# Design review: a minibinder against a DUF2867 domain-containing protein

The target, a DUF2867 domain-containing protein or one domain of it: MAVEFPEGARLIRAALDRPDYQDAYAMELRPGMPRDPAAWTGVLRDAFPIAARRDGEVLMDVSTAGLDAWASIVVDDTYVILCSSVKTHAWRSRLYWGVVKRVHPFMARLMLARTHRNLDHAARKTG

The starting binder, 63 residues in three helices: MLSEEEFREFVRMFKELVEEVGRGSPEAIKGLLEFARRPRGMSEREAYDYVERALERVRRAKQ

This is the structural model for those sequences.
């Protein structure tokens, strides 16, 4: 479900001043799911370095090809939220992002939904 | 639905396709824009197959 940036999205707000693009997608936590944001990185951890952590948020540097890009995972009492923030600096970066942003929502939702499903399945096996 | 190993490969292929867009590949740009026009509800398998085919076209164009 698409949402506005949560108040807990502090690391990602600090990482990028005046972004050109932001989005956030939320899913409800189910019983037994971890509250540690780092547990939610999934395959993103393999591809992108973790830049910072705080209680309730983990920040990943997803910058590439002249984009300043950041992703964070925020976990509160009810939701896990995948946040993205992007800034372009050059016309080539703007063109590149213009293409990529068309698929970014699909990929962000897919990554979150799959991690949620995997963690839900793991939680059920312990119950 | 993709296995965990297939999903890692999908992410790797998708990342490679995006990088080719950054290099200005016409095939990658077209492929990604066509992917974006697909209807909502595309399955993981459909996405995997699409990205794989798009990347194959990119690789062929480089040879």
């Amino acid at each position: 479900m698409a949402v506005e940036f949560p108040e807990g999205a502090r690391l990602i707000r600090a990482a990028l001043d005046r972004p050109d693009y932001q989005d956030a997608y939320a899913m409800e936590l189910r019983p037994g799911m971890p509250r540690d944001p780092a547990a939610w990185t999934g395959v993103l951890r393999d591809a992108f370095p973790i830049a910072a952590r705080r209680d309730g948020e983990v920040l990943m540097d997803v910058s590439t090809a002249g984009l300043d890009a950041w992703a964070s995972i925020v976990v509160d009492d009810t939701y896990v939220i995948l946040c993205s923030s992007v800034k372009t600096h050059a016309w080539r970066s703007r063109l590149y992002w213009g293409v990529v942003k068309r698929v970014h929502p699909f990929m962000a939702r897919l990554m979150l939904a799959r991690t949620h499903r995997n963690l839900d399945h793991a939680a059920r096996k312990t119950g | 639905m993709l296995s965990e190993e297939e999903f890692r490969e999908f992410v790797r292929m998708f990342k490679e396709l995006v990088e080719e867009v950054g290099r200005g590949s016409p095939e990658a740009i077209k492929g990604l824009l066509e992917f974006a026009r697909r209807p909502r509800g595309m399955s993981e398998r459909e996405a995997y197959d699409y990205v794989e085919r798009a990347l194959e076209r990119v690789r062929r164009a480089k040879q």

The site is largely helical. Target residues Y96, V99, V100, V103, F106, M107, L110 and M111 form a hydrophobic strip with V43, bordered by the charged D46, R102, R114 and R117. All structures and effects on binding described here are computed, not measured. Each round is compared with the reference, the best design up to that point.

## Round 1: F to Y at position 14

Due to this swap in helix 1, the predicted interaction is greatly reinforced. The tyrosine meets target V103 and M107 just as the phenylalanine does. Next door, binder K15 gains a hydrogen bond to the backbone of target A47 and a contact with target F48, so the benefit may come from how the helix settles. This design becomes the reference.

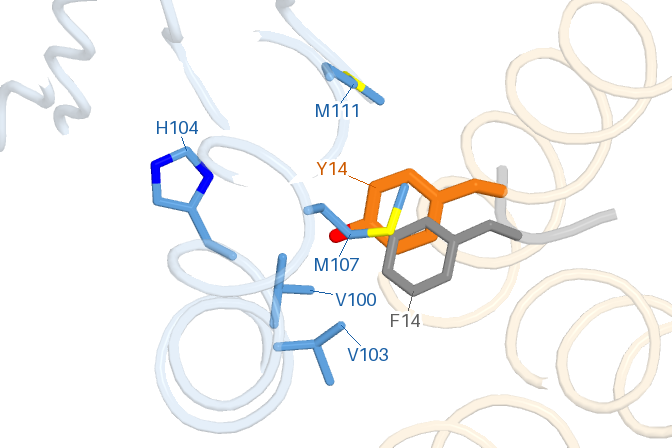
F to Y at position 14, with the old side chain gray, the new one orange, and target V100, V103, H104, M107 and M111 blue. The close-ups each come from a single predicted structure, whose polar contacts are dashed; the text goes by what most predictions agree on, which may be fewer bonds.

## Round 2: L to T at position 32

Carrying this helix 2 swap, the binder forms a predicted interaction that roughly matches that of the reference. Threonine keeps target V99 and V103 but lets go of V100, which binder V21 picks up, perhaps in compensation. Leucine stays.

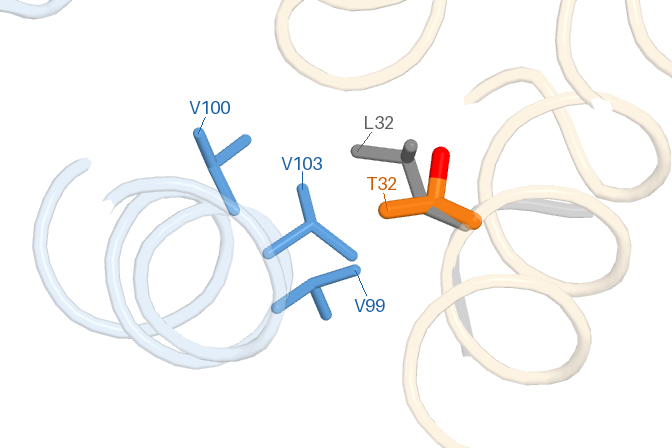
L to T at position 32, with target V99, V100 and V103.

## Round 3: L to E at position 33

This swap, applied to helix 2, yields a binder predicted to be about equivalent to the reference. Glutamate rests against target V99 as leucine does, which suggests an edge position where a charge can reach water. The swap is not kept.

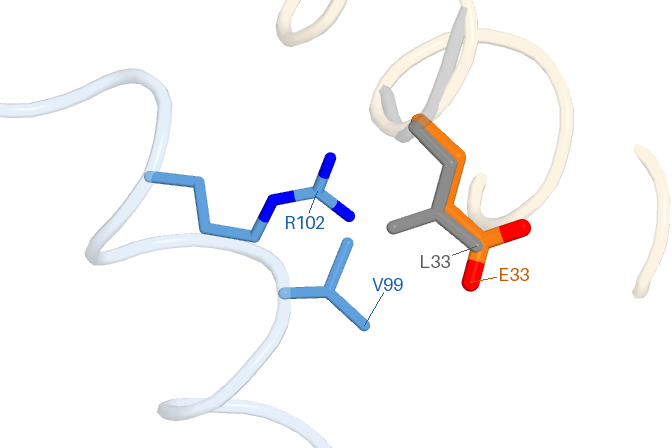
L to E at position 33, beside target V99 and R102.

## Round 4: F to Y at position 10 and E to L at position 44

The way I see it, this pair is a loss for predicted binding. Binder position 10 keeps target M107 and trades L110 for M111. In helix 3, the new leucine touches target L110 and R114 but cannot form the glutamate's salt bridges to R114 and R117. The missing charge is a plausible cause, though neither swap is tested alone. Both are dropped.

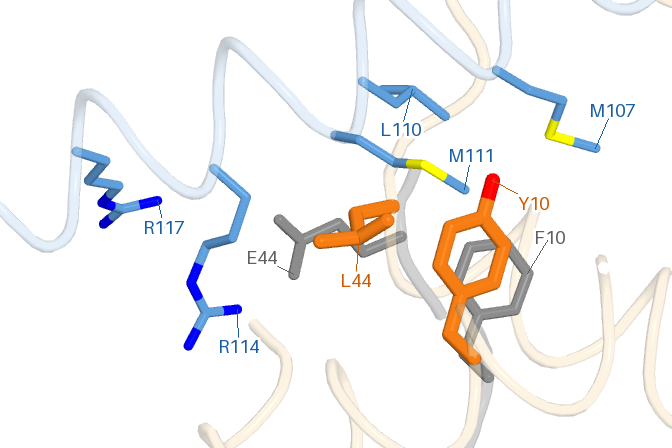
F to Y at position 10 and E to L at position 44, with target M107, L110, M111, R114 and R117.

## Round 5: Y to L at position 14

Due to this swap, the modelled interaction is severely undermined. Leucine holds target M107 but loses V103, and binder F10 comes away from target L110. An aromatic ring seems necessary to span this part of the strip, and tyrosine stays.

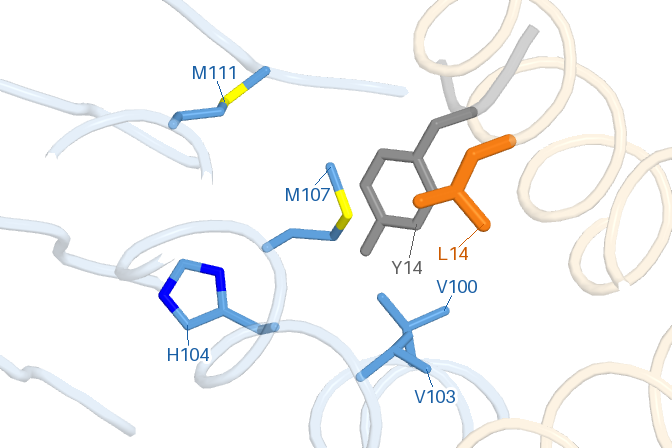
Y to L at position 14, with target V100, V103, H104, M107 and M111.

## Round 6: F to E at position 35

With glutamate here in helix 2, the binder forms a weaker predicted interaction than the reference does. Phenylalanine covers target V103 and F106, whereas glutamate only grazes V103. A carboxylate is probably a poor partner for this nonpolar surface, and the swap is discarded.

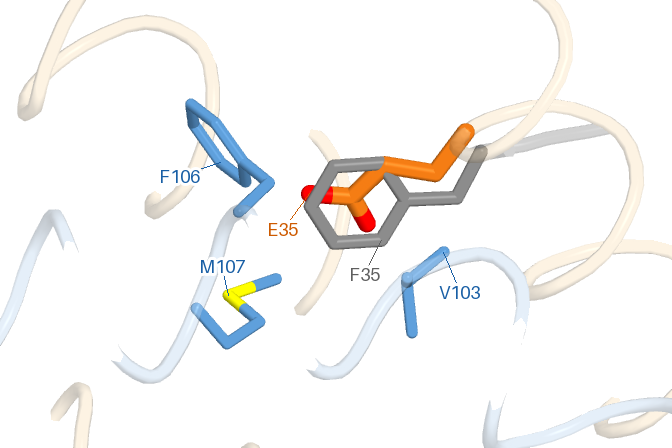
F to E at position 35, facing target V103, F106 and M107.

## Round 7: Y to A at position 14

Alanine, placed here, yields a far looser binder in the prediction. Its methyl group loses target V103 and hardly reaches M107. New contacts from binder F7 and V11 apparently cannot make up for the missing ring. The reference stands.

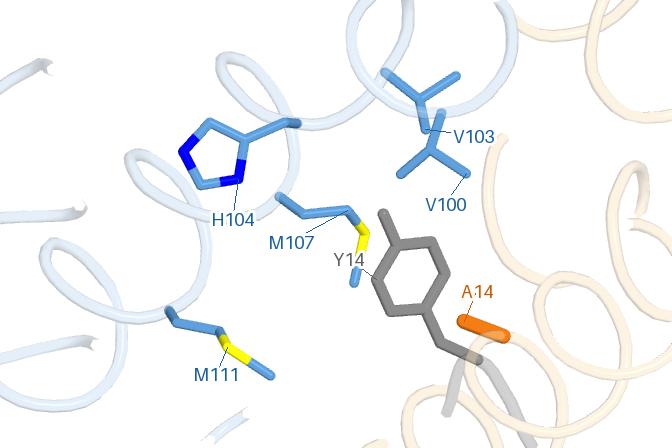
Y to A at position 14, with target V100, V103, H104, M107 and M111.

## Round 8: E to K at position 9 and A to L at position 47

I read this pair as a gain for predicted binding. Binder position 9 has no lasting contact with the target before or after. Binder position 47, in helix 3, meets target F106 either way, and leucine may cover that ring more fully. An effect of the charge reversal cannot be excluded, and both swaps enter the reference.

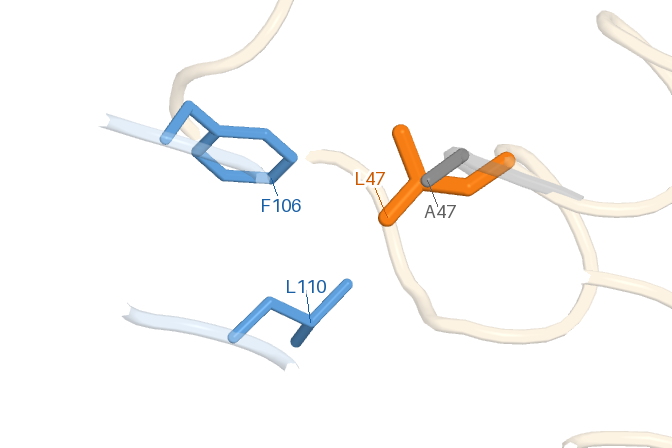
A to L at position 47, beside target F106 and L110.

## Round 9: F to A at position 7

Due to this helix 1 swap, the computed interaction is undermined. Phenylalanine lies against target V43, L110, M111 and R114, while alanine retains only V43 and R114. Binder F10 picks up target M111, but the hydrophobic patch is probably less well filled. Phenylalanine stays.

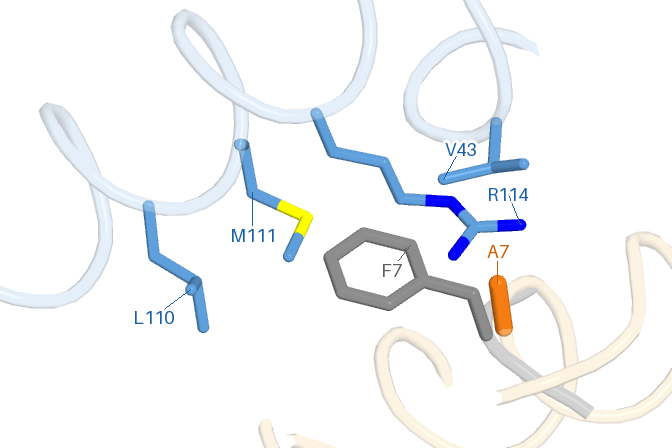
F to A at position 7, among target V43, L110, M111 and R114.

## Round 10: Y to L at position 14

Carrying this swap, now alongside its own K9 and L47, the binder forms a far weaker predicted interaction than the reference. Leucine again loses target V103, and binder K15 gives up its hydrogen bond to the backbone of target A47. The preference for tyrosine holds in both backgrounds, and it is retained.

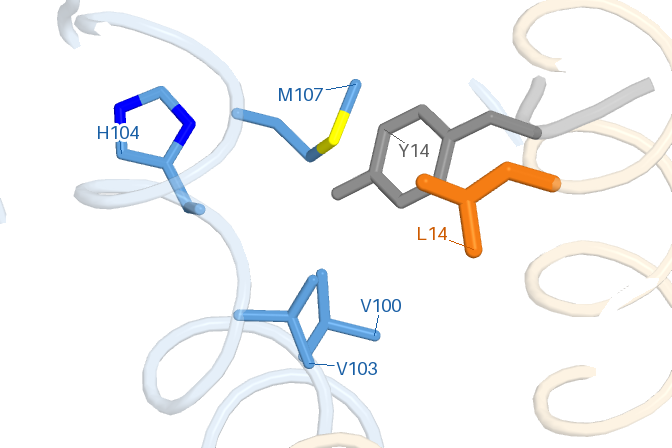
Y to L at position 14, with target V100, V103, H104 and M107.

## Round 11: M to R at position 1 and R to K at position 12

These swaps, applied together, yield a binder expected to be looser. Binder M1 leans on target R117, whereas arginine finds no stable partner, possibly because like charges repel. Lysine at position 12 also loses the arginine's faint touch on target D46 and A47. The effects cannot be separated, and neither swap is kept.

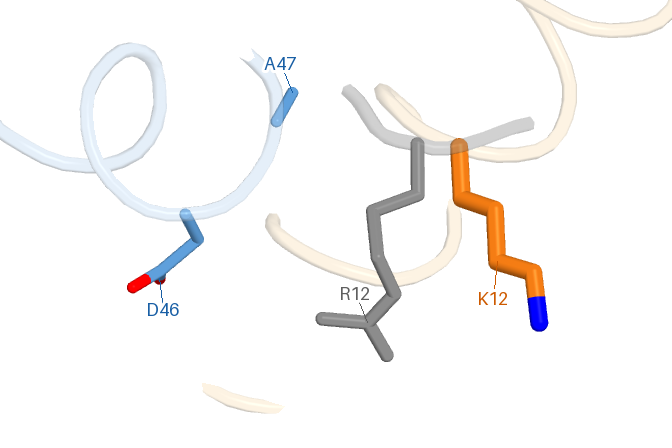
R to K at position 12, near target D46 and A47.

## Round 12: G to W at position 22

As I see it, this helix 1 swap is a loss for modelled binding. Glycine only brushes target A65 and Y96, while tryptophan contacts A65, G66, R92, S93 and Y96 and adds a backbone hydrogen bond with R92. These contacts do not explain the result, although fitting so large a ring could introduce strain. Glycine stays.

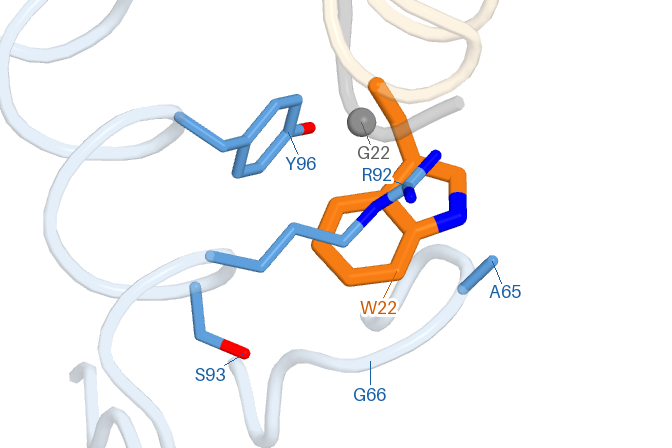
G to W at position 22, with target A65, G66, R92, S93 and Y96.

## Round 13: F to V at position 7

Due to this swap, the predicted interaction is sharply undermined. Valine keeps target V43, M111 and R114 but loses L110. The contacts do not explain why the drop is steeper than with alanine; valine's lower helix propensity may add to the cost of removing the ring. The reference is unchanged.

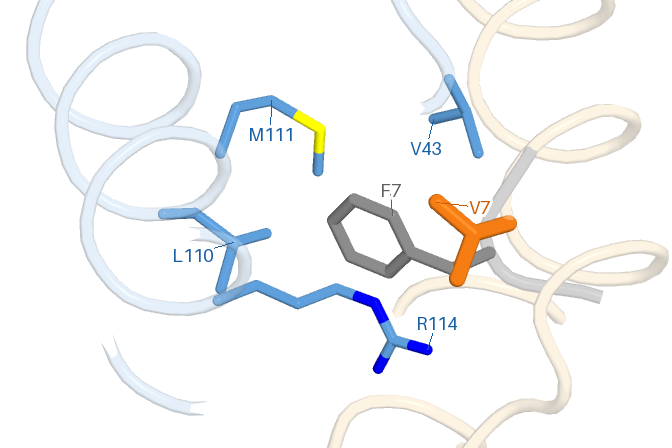
F to V at position 7, among target V43, L110, M111 and R114.

## Round 14: P to M at position 39

Carrying methionine here in helix 2, the binder forms a stronger predicted interaction than the reference. Proline makes no persistent contact, whereas methionine reaches target V103 and F106. Binder R40 also gains target F106 as binder F35 leaves it. The flexible nonpolar chain likely covers more of the strip, and removing proline may relax the helix. This design becomes the reference.

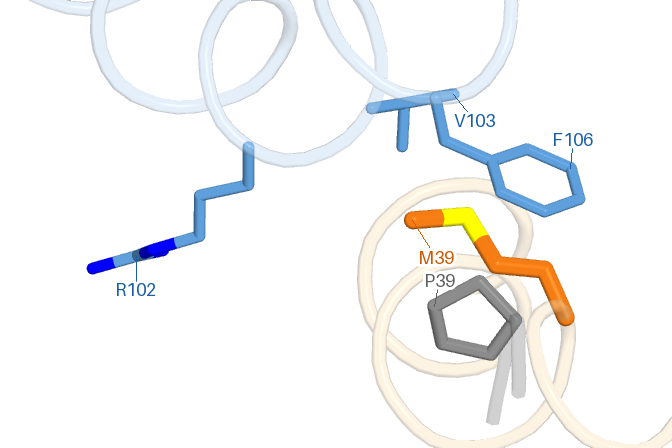
P to M at position 39, with target R102, V103 and F106.

## Round 15: A to W at position 36

Tryptophan, introduced into helix 2, yields a binder computed to be on a par with the reference. It turns alanine's marginal contacts with target R102 and V103 into full ones, so there seems to be room for bulk but little reward. Alanine stays.

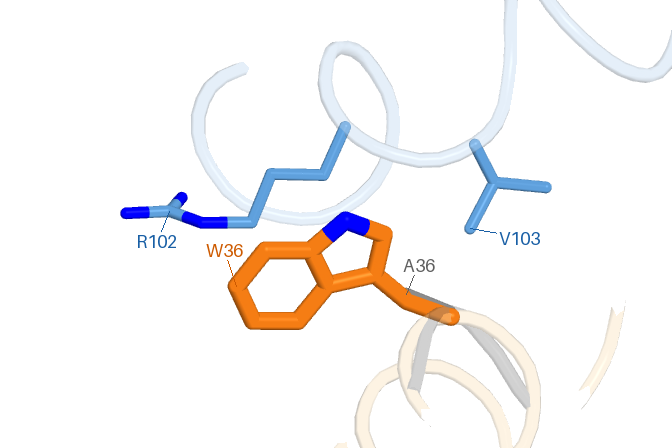
A to W at position 36, beside target R102 and V103.

## Round 16: L to M at position 33

To my eye, this swap is a non-event for predicted binding. Both side chains lie against target V99 and R102, consistent with the tolerance seen for glutamate here. The swap is not carried forward.

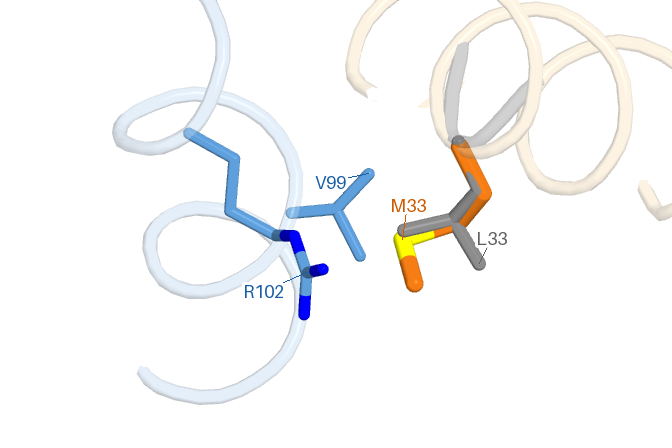
L to M at position 33, beside target V99 and R102.

## Round 17: L to Q at position 47

Due to this swap, the modelled interaction is undermined. Glutamine still meets target F106, but its polar amide probably suits the ring less well. Farther away, binder R12 loses a salt bridge with target D46. Leucine stays, and the result supports a role for it in round 8.

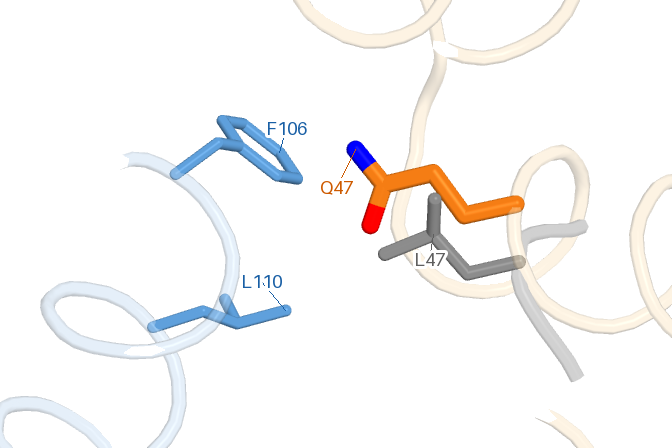
L to Q at position 47, with target F106 and L110.

## Round 18: K to R at position 30 and L to I at position 33

Carrying both helix 2 swaps, the binder forms a predicted interaction about equal to that of the reference. Neither residue at position 30 engages the target consistently. Isoleucine at position 33 loses target R102 and only skims V99, again suggesting that this position contributes little. Neither swap is kept.

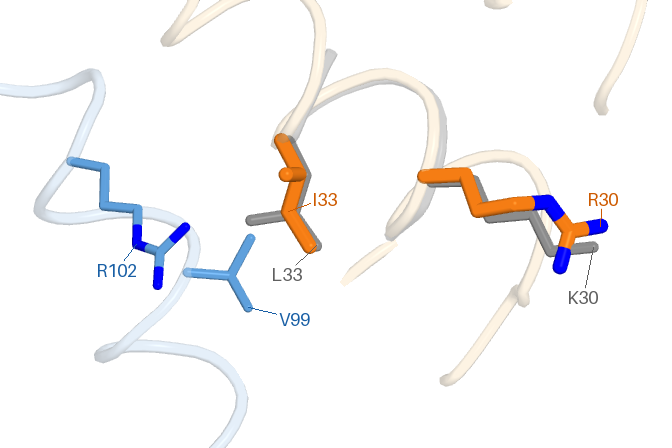
K to R at position 30 and L to I at position 33, with target V99 and R102.

## The resulting design

The best design comes from round 14 and is predicted to bind far better than the start. It carries E to K at position 9, F to Y at position 14, P to M at position 39 and A to L at position 47.

Its sequence: MLSEEEFRKFVRMYKELVEEVGRGSPEAIKGLLEFARRMRGMSERELYDYVERALERVRRAKQ

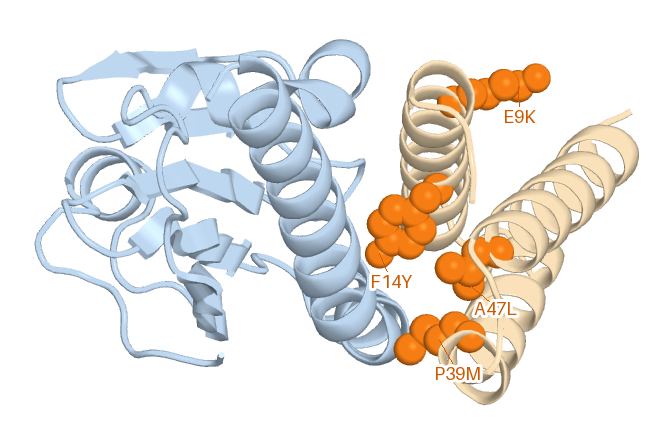
The whole final complex, with the target pale blue, the binder pale orange and the side chains that differ from the start as orange spheres.

## What this target wants

The predictions favor aromatic anchors on the binder's first helix: tyrosine at position 14, across target V103 and M107, and phenylalanine at position 7, among target V43, L110, M111 and R114. Around target V103, F106 and M107, they favor sizeable nonpolar side chains, supplied by binder F35, M39 and L47.

At the rim, the favored design keeps binder E44 paired with target R114 and binder M1 against target R117, though the evidence for each comes from a double swap. Binder positions 30, 32, 33 and 36 accept the swaps tried without predicted benefit.

The predictions argue against shrinking either aromatic anchor, placing polar side chains at binder positions 35 or 47, or putting tryptophan at position 22. Added contacts alone are an unreliable guide; what the predictions favor is well-fitted aromatic and nonpolar cover over the middle of the target's hydrophobic strip.